The target is a peptidoglycan-binding domain-containing protein from Streptosporangiaceae: MKAGAPRPGGGTSPATGGQVPAFPGRLLKYPPITRGDDVRRWQKQAKALGYQLNVDGAYGPASRAVCRKIQRAAGLGDDGIVGKLTWRATFAAKPK

The starting binder is an antibody Fv: VH: QVQLVQSGAEVRKPGASVKVSCKASGDSFNDYAYSWVRQAPGQGLEWMGGIVPLLNLANYAQAFQGRVTITANESTSTAYMELSSLRSEDTAIYYCARRELGRREFDYWGAGTLVTVSS VL: DIQMTQSPSTLSASIGDRVTITCRASEGIDKYLAWYQQKPGKAPKLLIYKASNLQSGAPSRFSGSGSGTDFTLTISSLQPDDFATYYCQQGYGLSWTFGGGTKLEIK

Structure prediction before any mutation:
């Protein structure tokens, strides 16, 4: 298991300034489908980076496939699980 | 043929900044990530940070966080490293190094850029 | 950042010797470890990636092993061309580090 640190609060990040939001303190993974606003935030960022992905708050097979693409590009293990490192890479990446 | 061509040697005074370039050719720029690794005289290799141009994602070693900025220009296939607030300890050869996306090792290295910081 | 401790810092050996260089990570890095050779005045050159895979063009007398935290580079029969400094590098996560290096001196 890749360990994630507990997050301080704040699921919301200002659009200005390019801040990386705090990691939510749980892994986003499939199966089973992980659901929630943290998933929606991650999906929104992945879509902004140019990946084909619905922003539906449900981390399913499409989310896992996109996660693996981001992980490979960032030089991470590509297990398709959004842990602390994948979260940081996804939000530190910037749309073109 | 893959090449990483670095800019020429630089001399700076303490407190200044320096920006070194690394022009990549031979492969698609966006299929790779580029890192900067320095080596002070008689010392080991020190990873400073890197950039993934496809993601516009830069990461930095803790020791350089706040002093180094790594950027890329996709249209010119060039990566850059800027180091600020220079001190004499920053005298080193600065290498750019490339990794294939999905890989974690540097398969090609530039010839290095000597940066000398002296009063 | 993950610390990489490389030993020994200097190693003297004779032509034909089997030499072993070790690298220890401060936390688990799976198999994401590479070995480089650097000769004076030259950029480093990749020898081993993913702990045990020999890079194309590297001599077969070089081998690597290990996973997790403990890694080894072995030269099975030392040749004059092997005089160099060797570095390990972890590629786990987003922040990467090199070991301190091992200077291999040939007697």
């Amino acid at each position: 298991m890749k360990a994630g640190a507990p997050r301080p609060g704040g699921g919301t990040s200002p659009a200005t300034g390019g801040q990386v939001p705090a990691f939510p303190g749980r892994l986003l993974k499939y199966p089973p489908i992980t659901r929630g606003d943290d998933v929606r935030r991650w999906q929104k960022q992945a879509k902004a980076l140019g990946y084909q992905l619905n922003v539906d708050g449900a981390y399913g097979p499409a989310s896992r496939a996109v996660c693996r693409k981001i992980q490979r590009a960032a030089g991470l293990g590509d297990d398709g699980i959004v842990g602390k490192l994948t979260w940081r890479a996804t939000f530190a990446a910037k749309p073109k | 043929q893959v090449q990483l061509v670095q800019s020429g040697a630089e001399v700076r005074k303490p407190g200044a900044s320096v920006k070194v370039s690394c022009k990549a050719s031979g492969d698609s720029f966006n299929d790779y990530a580029y890192s900067w690794v320095r080596q002070a005289p008689g010392q080991g290799l020190e990873w400073m940070g890197g950039i993934v141009p496809l993601l516009n994602l830069a990461n930095y070693a803790q020791a350089f966080q706040g002093r180094v900025t790594i950027t890329a220009n996709e249209s010119t296939s060039t990566a850059y490293m800027e180091l600020s607030s220079l001190r004499s300890e920053d005298t080193a050869i600065y290498y750019c190094a490339r990794r294939e996306l999905g890989r974690r090792e540097f398969d090609y290295w530039g010839a290095g850029t000597l940066v000398t910081v002296s009063s | 950042d993950i610390q990489m401790t490389q030993s020994p810092s200097t190693l003297s050996a004779s032509i034909g010797d089997r030499v072993t260089i070790t690298c220890r990570a401060s936390e688990g890095i799976d198999k994401y470890l590479a070995w480089y050779q650097q000769k004076p005045g030259k950029a480093p050159k990749l020898l081993i990636y993913k702990a045990s895979n020999l890079q194309s063009g590297a001599p077969s007398r070089f081998s690597g092993s290990g996973s997790g935290t403990d890694f080894t580079l072995t030269i099975s029969s030392l040749q004059p061309d092997d005089f160099a400094t060797y570095y390990c590098q972890q590629g786990y996560g987003l922040s990467w580090t090199f070991g301190g290096g091992t200077k291999l001196e040939i007697k």

Binder residues are marked HC (heavy chain) or LC (light chain), and unmarked residues belong to the target. Numbering runs sequentially along each chain.

The site combines helical residues (Arg72 to Ala74, Ala89, Ala92) with loop residues (Tyr51, Gly75, Leu76, Ala93 to Lys96). The antibody meets it mainly through CDR-H2, CDR-H3 and CDR-L3. Every structure and binding verdict here comes from computation, not experiment.

## Mutant 1

Problem: Can you tell me whether HC Leu55→Arg binds better than, worse than or the same as the starting design?

Solution: Far worse, by prediction. In CDR-H2, HC Leu55 rests against Tyr51, Ala73 and Ala74 and shares a backbone hydrogen bond with Lys94. The mutant cannot be placed reliably, perhaps because a charge suits this largely nonpolar patch poorly.

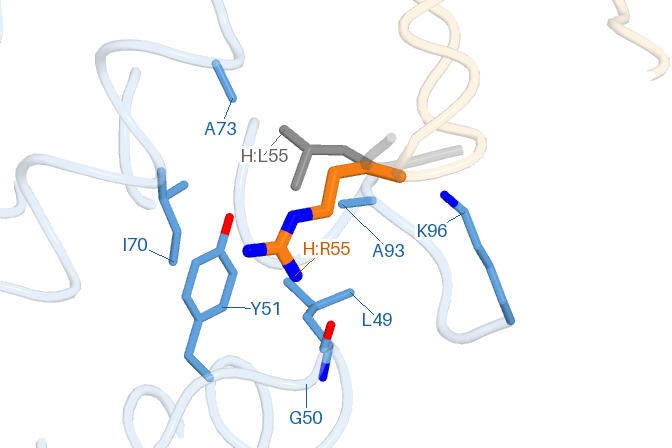
HC Leu55→Arg near Tyr51, Ala73 and Ala93, with the old side chain gray, the new one orange and target residues blue. The close-ups each come from a single predicted structure, whose polar contacts are dashed; the description keeps to bonds found in a majority of the models.

## Mutant 2

Problem: I'm tempted to drop HC Arg104→Gly/LC Gly91→Trp from the panel. Would I miss a better binder?

Solution: No, drop it; predicted binding falls sharply. HC Arg104 lies against Leu76 and hydrogen-bonds to the Gly75 and Leu76 backbones, while LC Gly91 grazes Gly75. No dependable pose emerges, and either the lost arginine or the added bulk could be responsible.

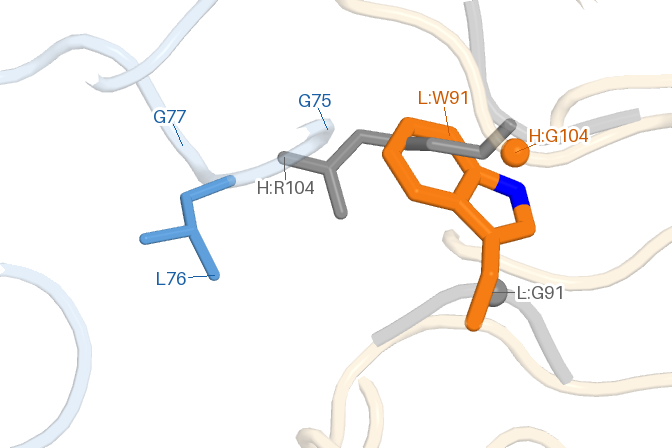
HC Arg104→Gly/LC Gly91→Trp beside Gly75, Leu76 and Gly77.

## Mutant 3

Problem: Is the HC Leu57→Phe mutant a stronger binder?

Solution: No, it is predicted to be much weaker. HC Leu57 in CDR-H2 fits against Ala89, Ala92 and Ala93. Phenylalanine leaves the pose uncertain, suggesting that a rigid ring fits these small methyl groups poorly despite being hydrophobic.

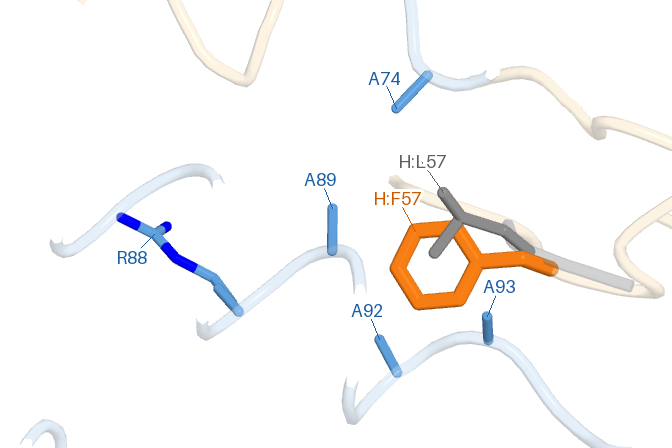
HC Leu57→Phe with Ala89, Ala92 and Ala93.

## Mutant 4

Problem: Is LC Gly93→Asp better than, worse than or the same as the running best?

Solution: Worse, as modelled. LC Gly93 in CDR-L3 only brushes Gly75, Leu76 and Leu85. The mutant's placement is unclear, but a carboxylate may be costly to strip of water beside these uncharged residues.

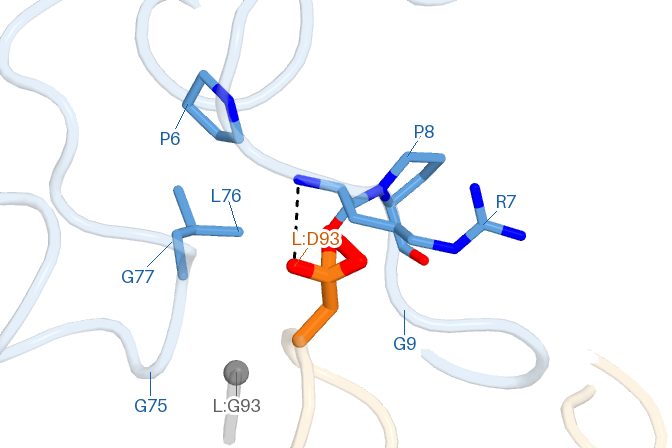
LC Gly93→Asp near Pro8, Gly75 and Leu76.

## Mutant 5

Problem: Would dropping HC Asn56→Arg mean missing a better binder?

Solution: Yes, keep it; predicted binding is far better, and it becomes the running best. Arginine retains the asparagine's contact with Lys94, though it brings a like charge near Lys96. The pose shifts, LC Trp96 meets Gly75, and HC Arg104 loses its bond to the Gly75 backbone. These contacts do not readily explain so large a gain.

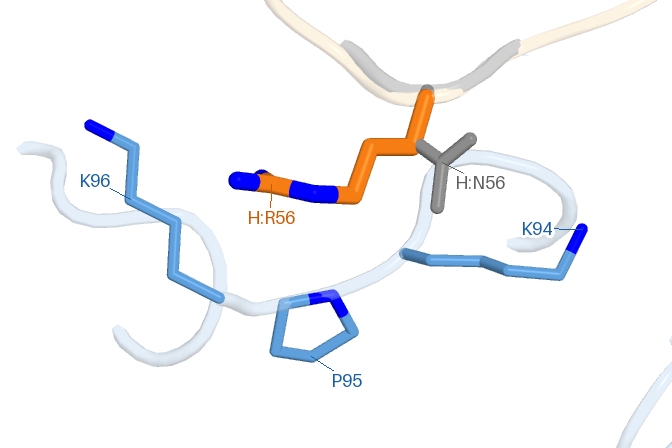
HC Asn56→Arg alongside Lys94, Pro95 and Lys96.

## Mutant 6

Problem: Does HC Leu55→Phe make a stronger binder?

Solution: No, computed binding is much weaker. HC Leu55 now contacts Tyr51 and Ala73 and keeps its backbone bond with Lys94. Phenylalanine yields no trustworthy pose, so shape probably matters here as well as hydrophobicity.

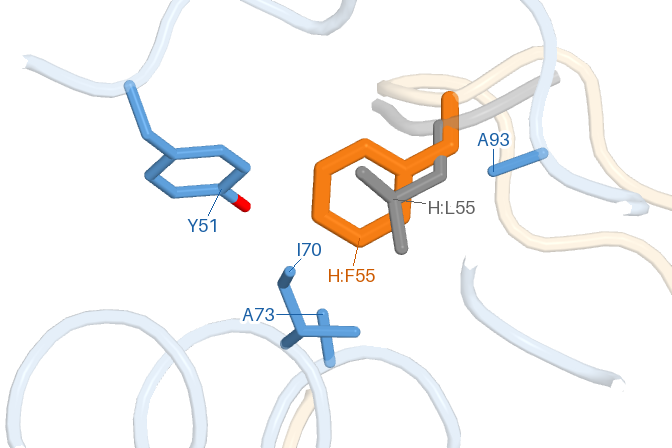
HC Leu55→Phe among Tyr51, Ile70, Ala73 and Ala93.

## Mutant 7

Problem: Can you tell me how HC Leu101→Tyr compares with the running best: better, worse or the same?

Solution: Better, by prediction, and the edit is carried forward. This CDR-H3 leucine contacts only Ala73, whereas tyrosine also reaches Arg72, plausibly because its ring offers a broad face to the long arginine. As the pose adjusts, HC Arg56 gains a hydrogen bond to the Lys94 backbone and HC Leu55 leaves Ala73.

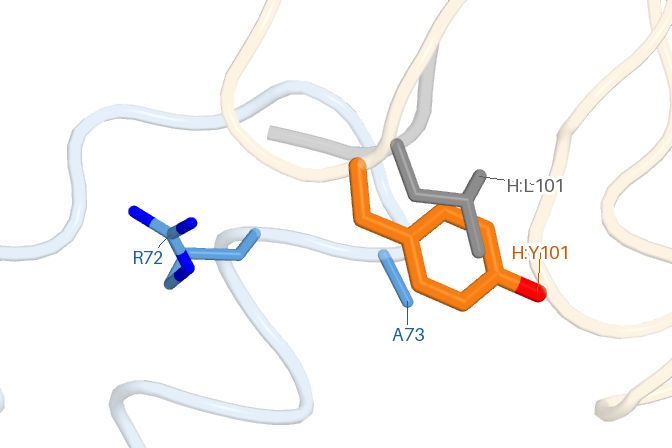
HC Leu101→Tyr beside Arg72 and Ala73.

## Mutant 8

Problem: I'm tempted to drop HC Leu57→Lys. Would I lose a better binder?

Solution: No, drop it; modelled binding declines steeply. Leucine covers Ala89, Ala92 and Ala93, while the lysine mutant finds no reliable placement. The alanine side chains offer no partner for a charge, a likely reason for the decline.

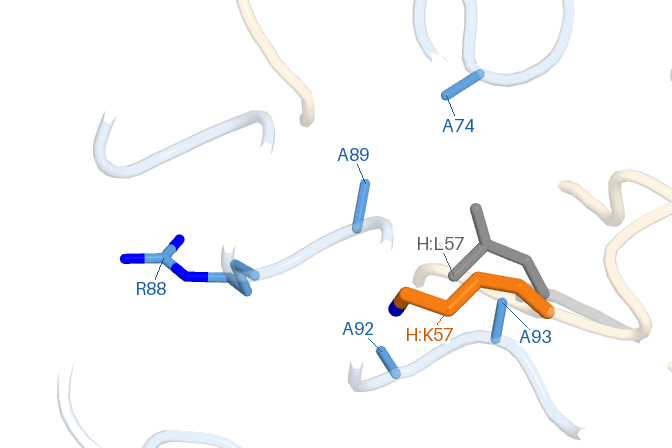
HC Leu57→Lys near Ala89, Ala92 and Ala93.

## Mutant 9

Problem: Is HC Arg104→Leu/LC Leu94→Thr a stronger binder?

Solution: No, it is expected to be far weaker. Both original residues press against Leu76, and HC Arg104 also hydrogen-bonds to its backbone. The mutant's pose is unresolved. A leucine side chain cannot donate that bond, and threonine offers less nonpolar surface, but the two effects cannot be separated.

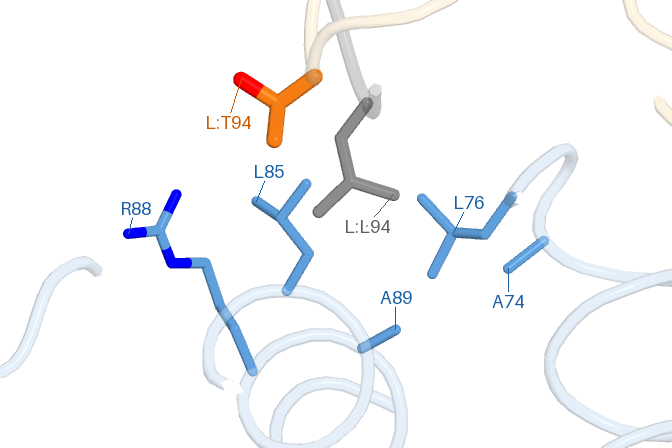
The LC Leu94→Thr edit with Leu76, Leu85 and Ala89.

## Mutant 10

Problem: Does HC Gly102→Asp bind better than, worse than or the same as the running best?

Solution: Far worse, as computed. This CDR-H3 glycine shares a backbone hydrogen bond with Arg72, and aspartate replaces it with simple contact, forming no salt bridge. The shifted pose restores HC Leu55 against Ala73 but breaks the bond from HC Arg99 to the Ala73 backbone. Glycine may permit a close approach that aspartate obstructs.

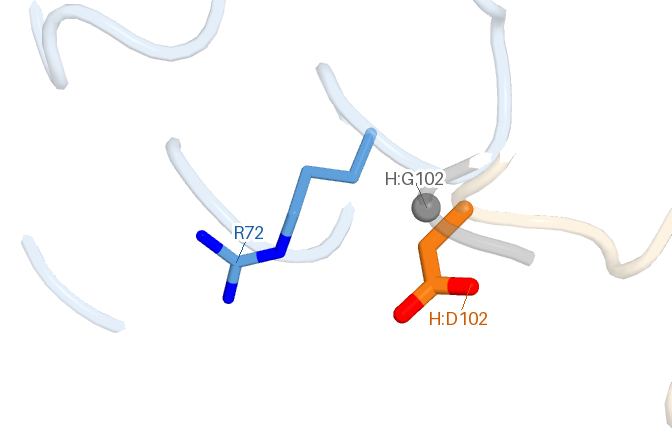
HC Gly102→Asp next to Arg72.

## Mutant 11

Problem: If I drop LC Gly93→Phe, do I miss a better binder?

Solution: No, predicted binding is about the same, so glycine stays. Its faint contacts give way to a ring resting on Pro8, Leu76 and Gly77. In the altered pose, HC Trp47 meets Thr12, while HC Ala58 and HC Tyr60 form backbone bonds with Ala15 and Ser13, respectively. Extra contacts need not bring a gain. Since bulk is tolerated, aspartate's earlier trouble here probably lies in its charge.

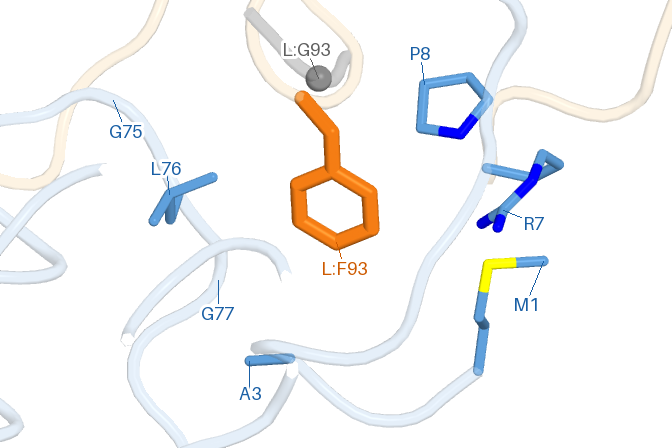
LC Gly93→Phe with Pro8, Leu76 and Gly77.

## Mutant 12

Problem: Is the HC Leu55→Asn mutant a stronger binder?

Solution: No, it is modelled as far weaker. Leucine supplies the Tyr51 contact and the backbone bond with Lys94, whereas asparagine gives no convincing pose. It is similar in size but polar. Together with arginine and phenylalanine, this suggests a need for both leucine's shape and its nonpolar character.

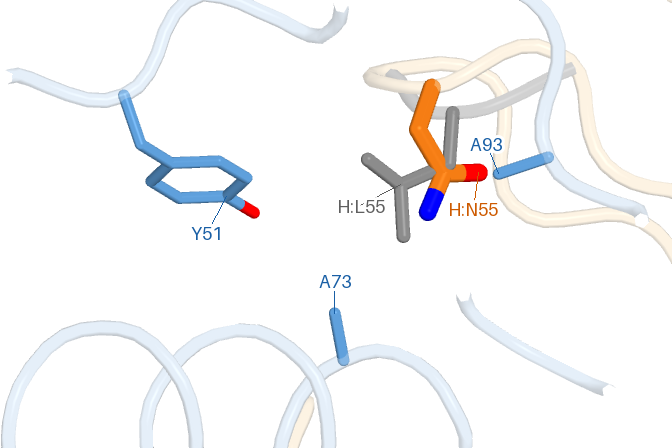
HC Leu55→Asn near Tyr51, Ala73 and Ala93.

## Mutant 13

Problem: Against the running best, is HC Leu57→Val better, worse or the same?

Solution: Far worse, by prediction. Leucine sits against Ala89, Ala92 and Ala93, but valine, one carbon shorter, only skims the last two. The pose moves and HC Leu55 loses Tyr51. With phenylalanine and lysine also disfavored, this position appears to need an aliphatic side chain of leucine's reach.

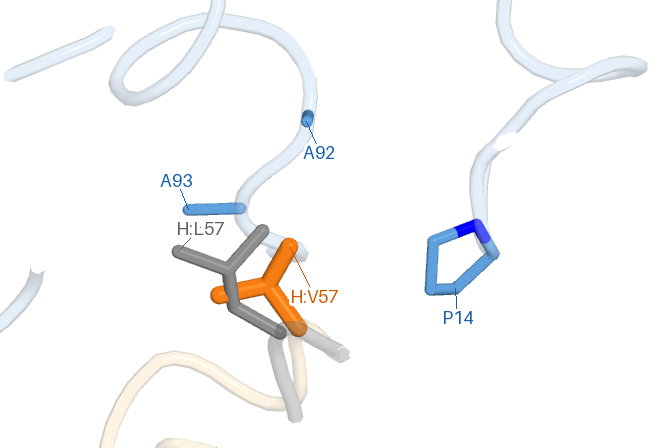
HC Leu57→Val with Pro14, Ala92 and Ala93.

## Mutant 14

Problem: I'm tempted to leave out HC Arg56→Glu. Would that mean missing a better binder?

Solution: No, leave it out; computed binding drops greatly. Arginine lies along Lys94 and Lys96 and hydrogen-bonds to the Lys94 backbone. In a shifted pose, glutamate still touches Lys94 and adds a salt bridge to it, but loses the other two interactions. Arginine's reach, which asparagine also lacks, may count for more than opposite charge.

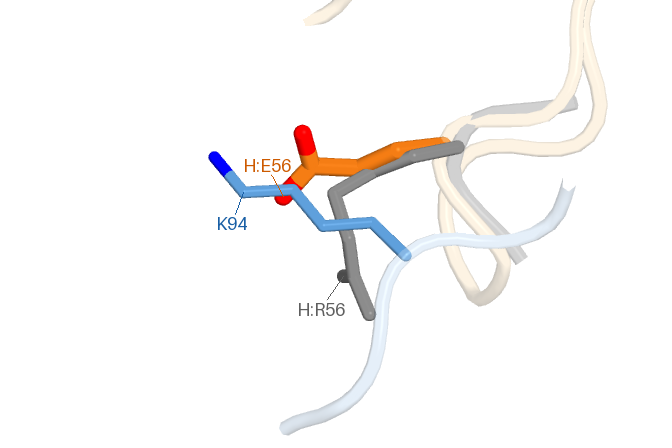
HC Arg56→Glu beside Lys94.

## Mutant 15

Problem: Does HC Leu54→Pro give a stronger binder?

Solution: No, it is predicted to bind about as well, and leucine is retained. This CDR-H2 leucine hardly reaches Tyr51, and proline makes no lasting target contact. Unlike its neighbor HC Leu55, it seems to have little to lose.

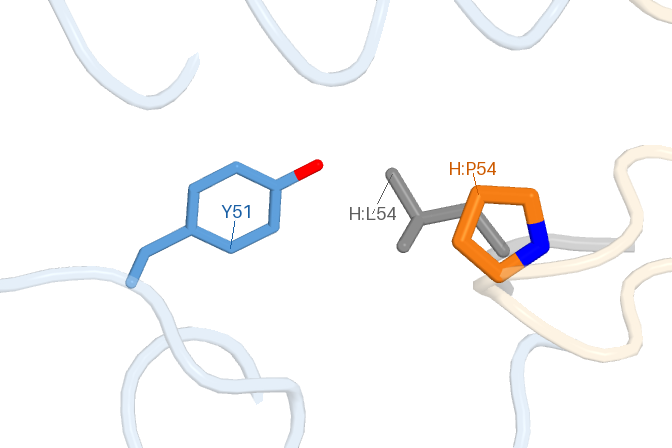
HC Leu54→Pro near Tyr51.

## Mutant 16

Problem: Can you tell me whether LC Lys31→Asn/LC Tyr92→Asp is better than, worse than or the same as the running best?

Solution: Better, as modelled, and both edits are carried forward. LC position 31 in CDR-L1 has no steady target contact before or after. In CDR-L3, LC Asp92 lightly touches Gly75 and Leu76, where tyrosine has no persistent contact. The pose shifts, adding a backbone bond between LC Gly93 and Gly75, while HC Arg56 loses its Lys94 backbone bond and LC Leu94 leaves Leu76. A reseated CDR-L3 may explain the gain, but neither edit can be credited alone.

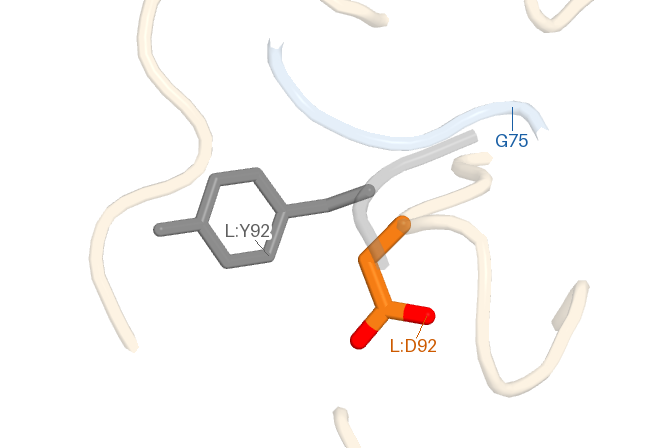
The LC Tyr92→Asp edit beside Gly75.

## Mutant 17

Problem: Would I miss a better binder by dropping HC Arg99→Gly?

Solution: No, drop it; expected binding is far poorer. From CDR-H3, HC Arg99 hydrogen-bonds to the backbones of Arg72 and Ala73. Glycine has no side chain to do this, and the pose becomes doubtful, consistent with arginine anchoring the antibody on that helix.

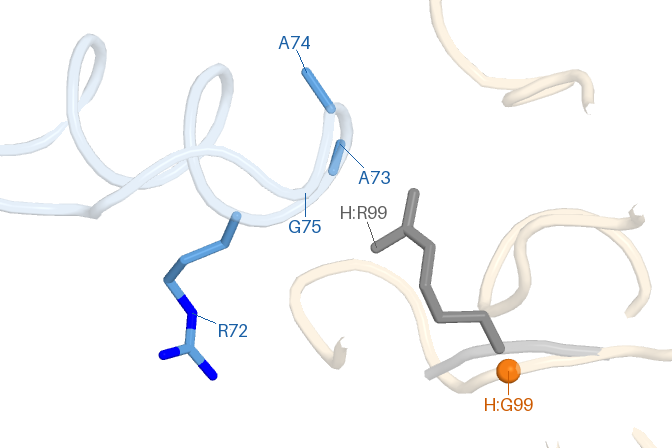
HC Arg99→Gly with Arg72, Ala73, Ala74 and Gly75.

## Mutant 18

Problem: Is the LC Leu94→Met mutant a stronger binder?

Solution: No, computed binding is about equal, so leucine stays. Methionine keeps the contact with Leu85, although the hydrogen bond from this position's backbone to Thr12 disappears. One flexible nonpolar side chain apparently stands in for the other.

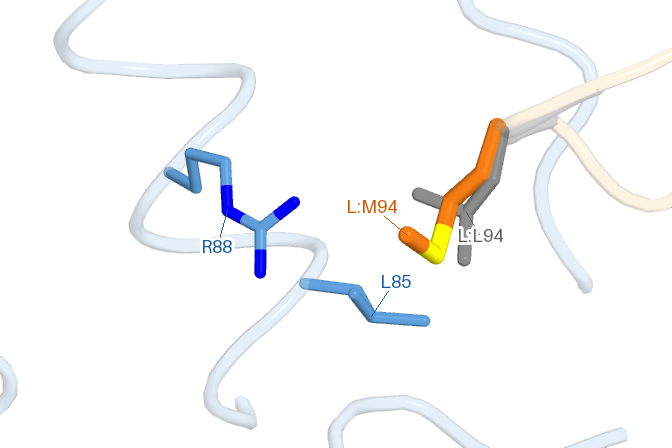
LC Leu94→Met near Leu85 and Arg88.

## The overall best

Mutant 16 is the overall best, carrying HC Asn56→Arg/HC Leu101→Tyr/LC Lys31→Asn/LC Tyr92→Asp. It is predicted to bind far better than the start, with a confidently modelled interface.

Its sequence is: VH: QVQLVQSGAEVRKPGASVKVSCKASGDSFNDYAYSWVRQAPGQGLEWMGGIVPLLRLANYAQAFQGRVTITANESTSTAYMELSSLRSEDTAIYYCARREYGRREFDYWGAGTLVTVSS VL: DIQMTQSPSTLSASIGDRVTITCRASEGIDNYLAWYQQKPGKAPKLLIYKASNLQSGAPSRFSGSGSGTDFTLTISSLQPDDFATYYCQQGDGLSWTFGGGTKLEIK

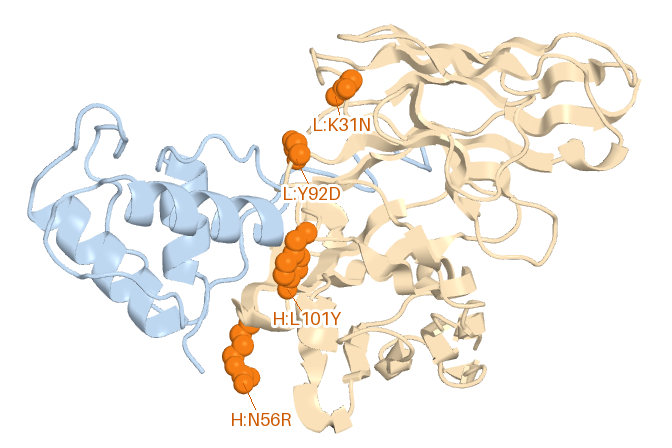
The whole final complex, with the target pale blue, the binder pale orange and side chains that differ from the start as orange spheres.

## What this target wants

In CDR-H2, the predictions favor leucine at HC 55, against Tyr51, and at HC 57, against Ala92 and Ala93. Every replacement tried at these positions, whether aromatic, charged, polar or shorter, fares far worse. Between them, HC 56 favors arginine along Lys94 and Lys96 over asparagine or glutamate, despite the like charges.

In CDR-H3, they favor backbone recognition of the Arg72 and Ala73 helix, using arginine at HC 99 and glycine at HC 102, with tyrosine at HC 101 covering both target residues. Keeping HC Arg104 is prudent, though it is edited only in pairs and is absent from the final contacts.

The light chain is more accommodating in places. The predictions favor LC Asn31 and LC Asp92 together, and accept leucine or methionine at LC 94 against Leu85. LC 93 takes glycine or phenylalanine, but aspartate is best avoided there. Overall, modelled binding appears to depend more on closely fitted nonpolar side chains and backbone hydrogen bonds than on adding opposite charges or extra contacts.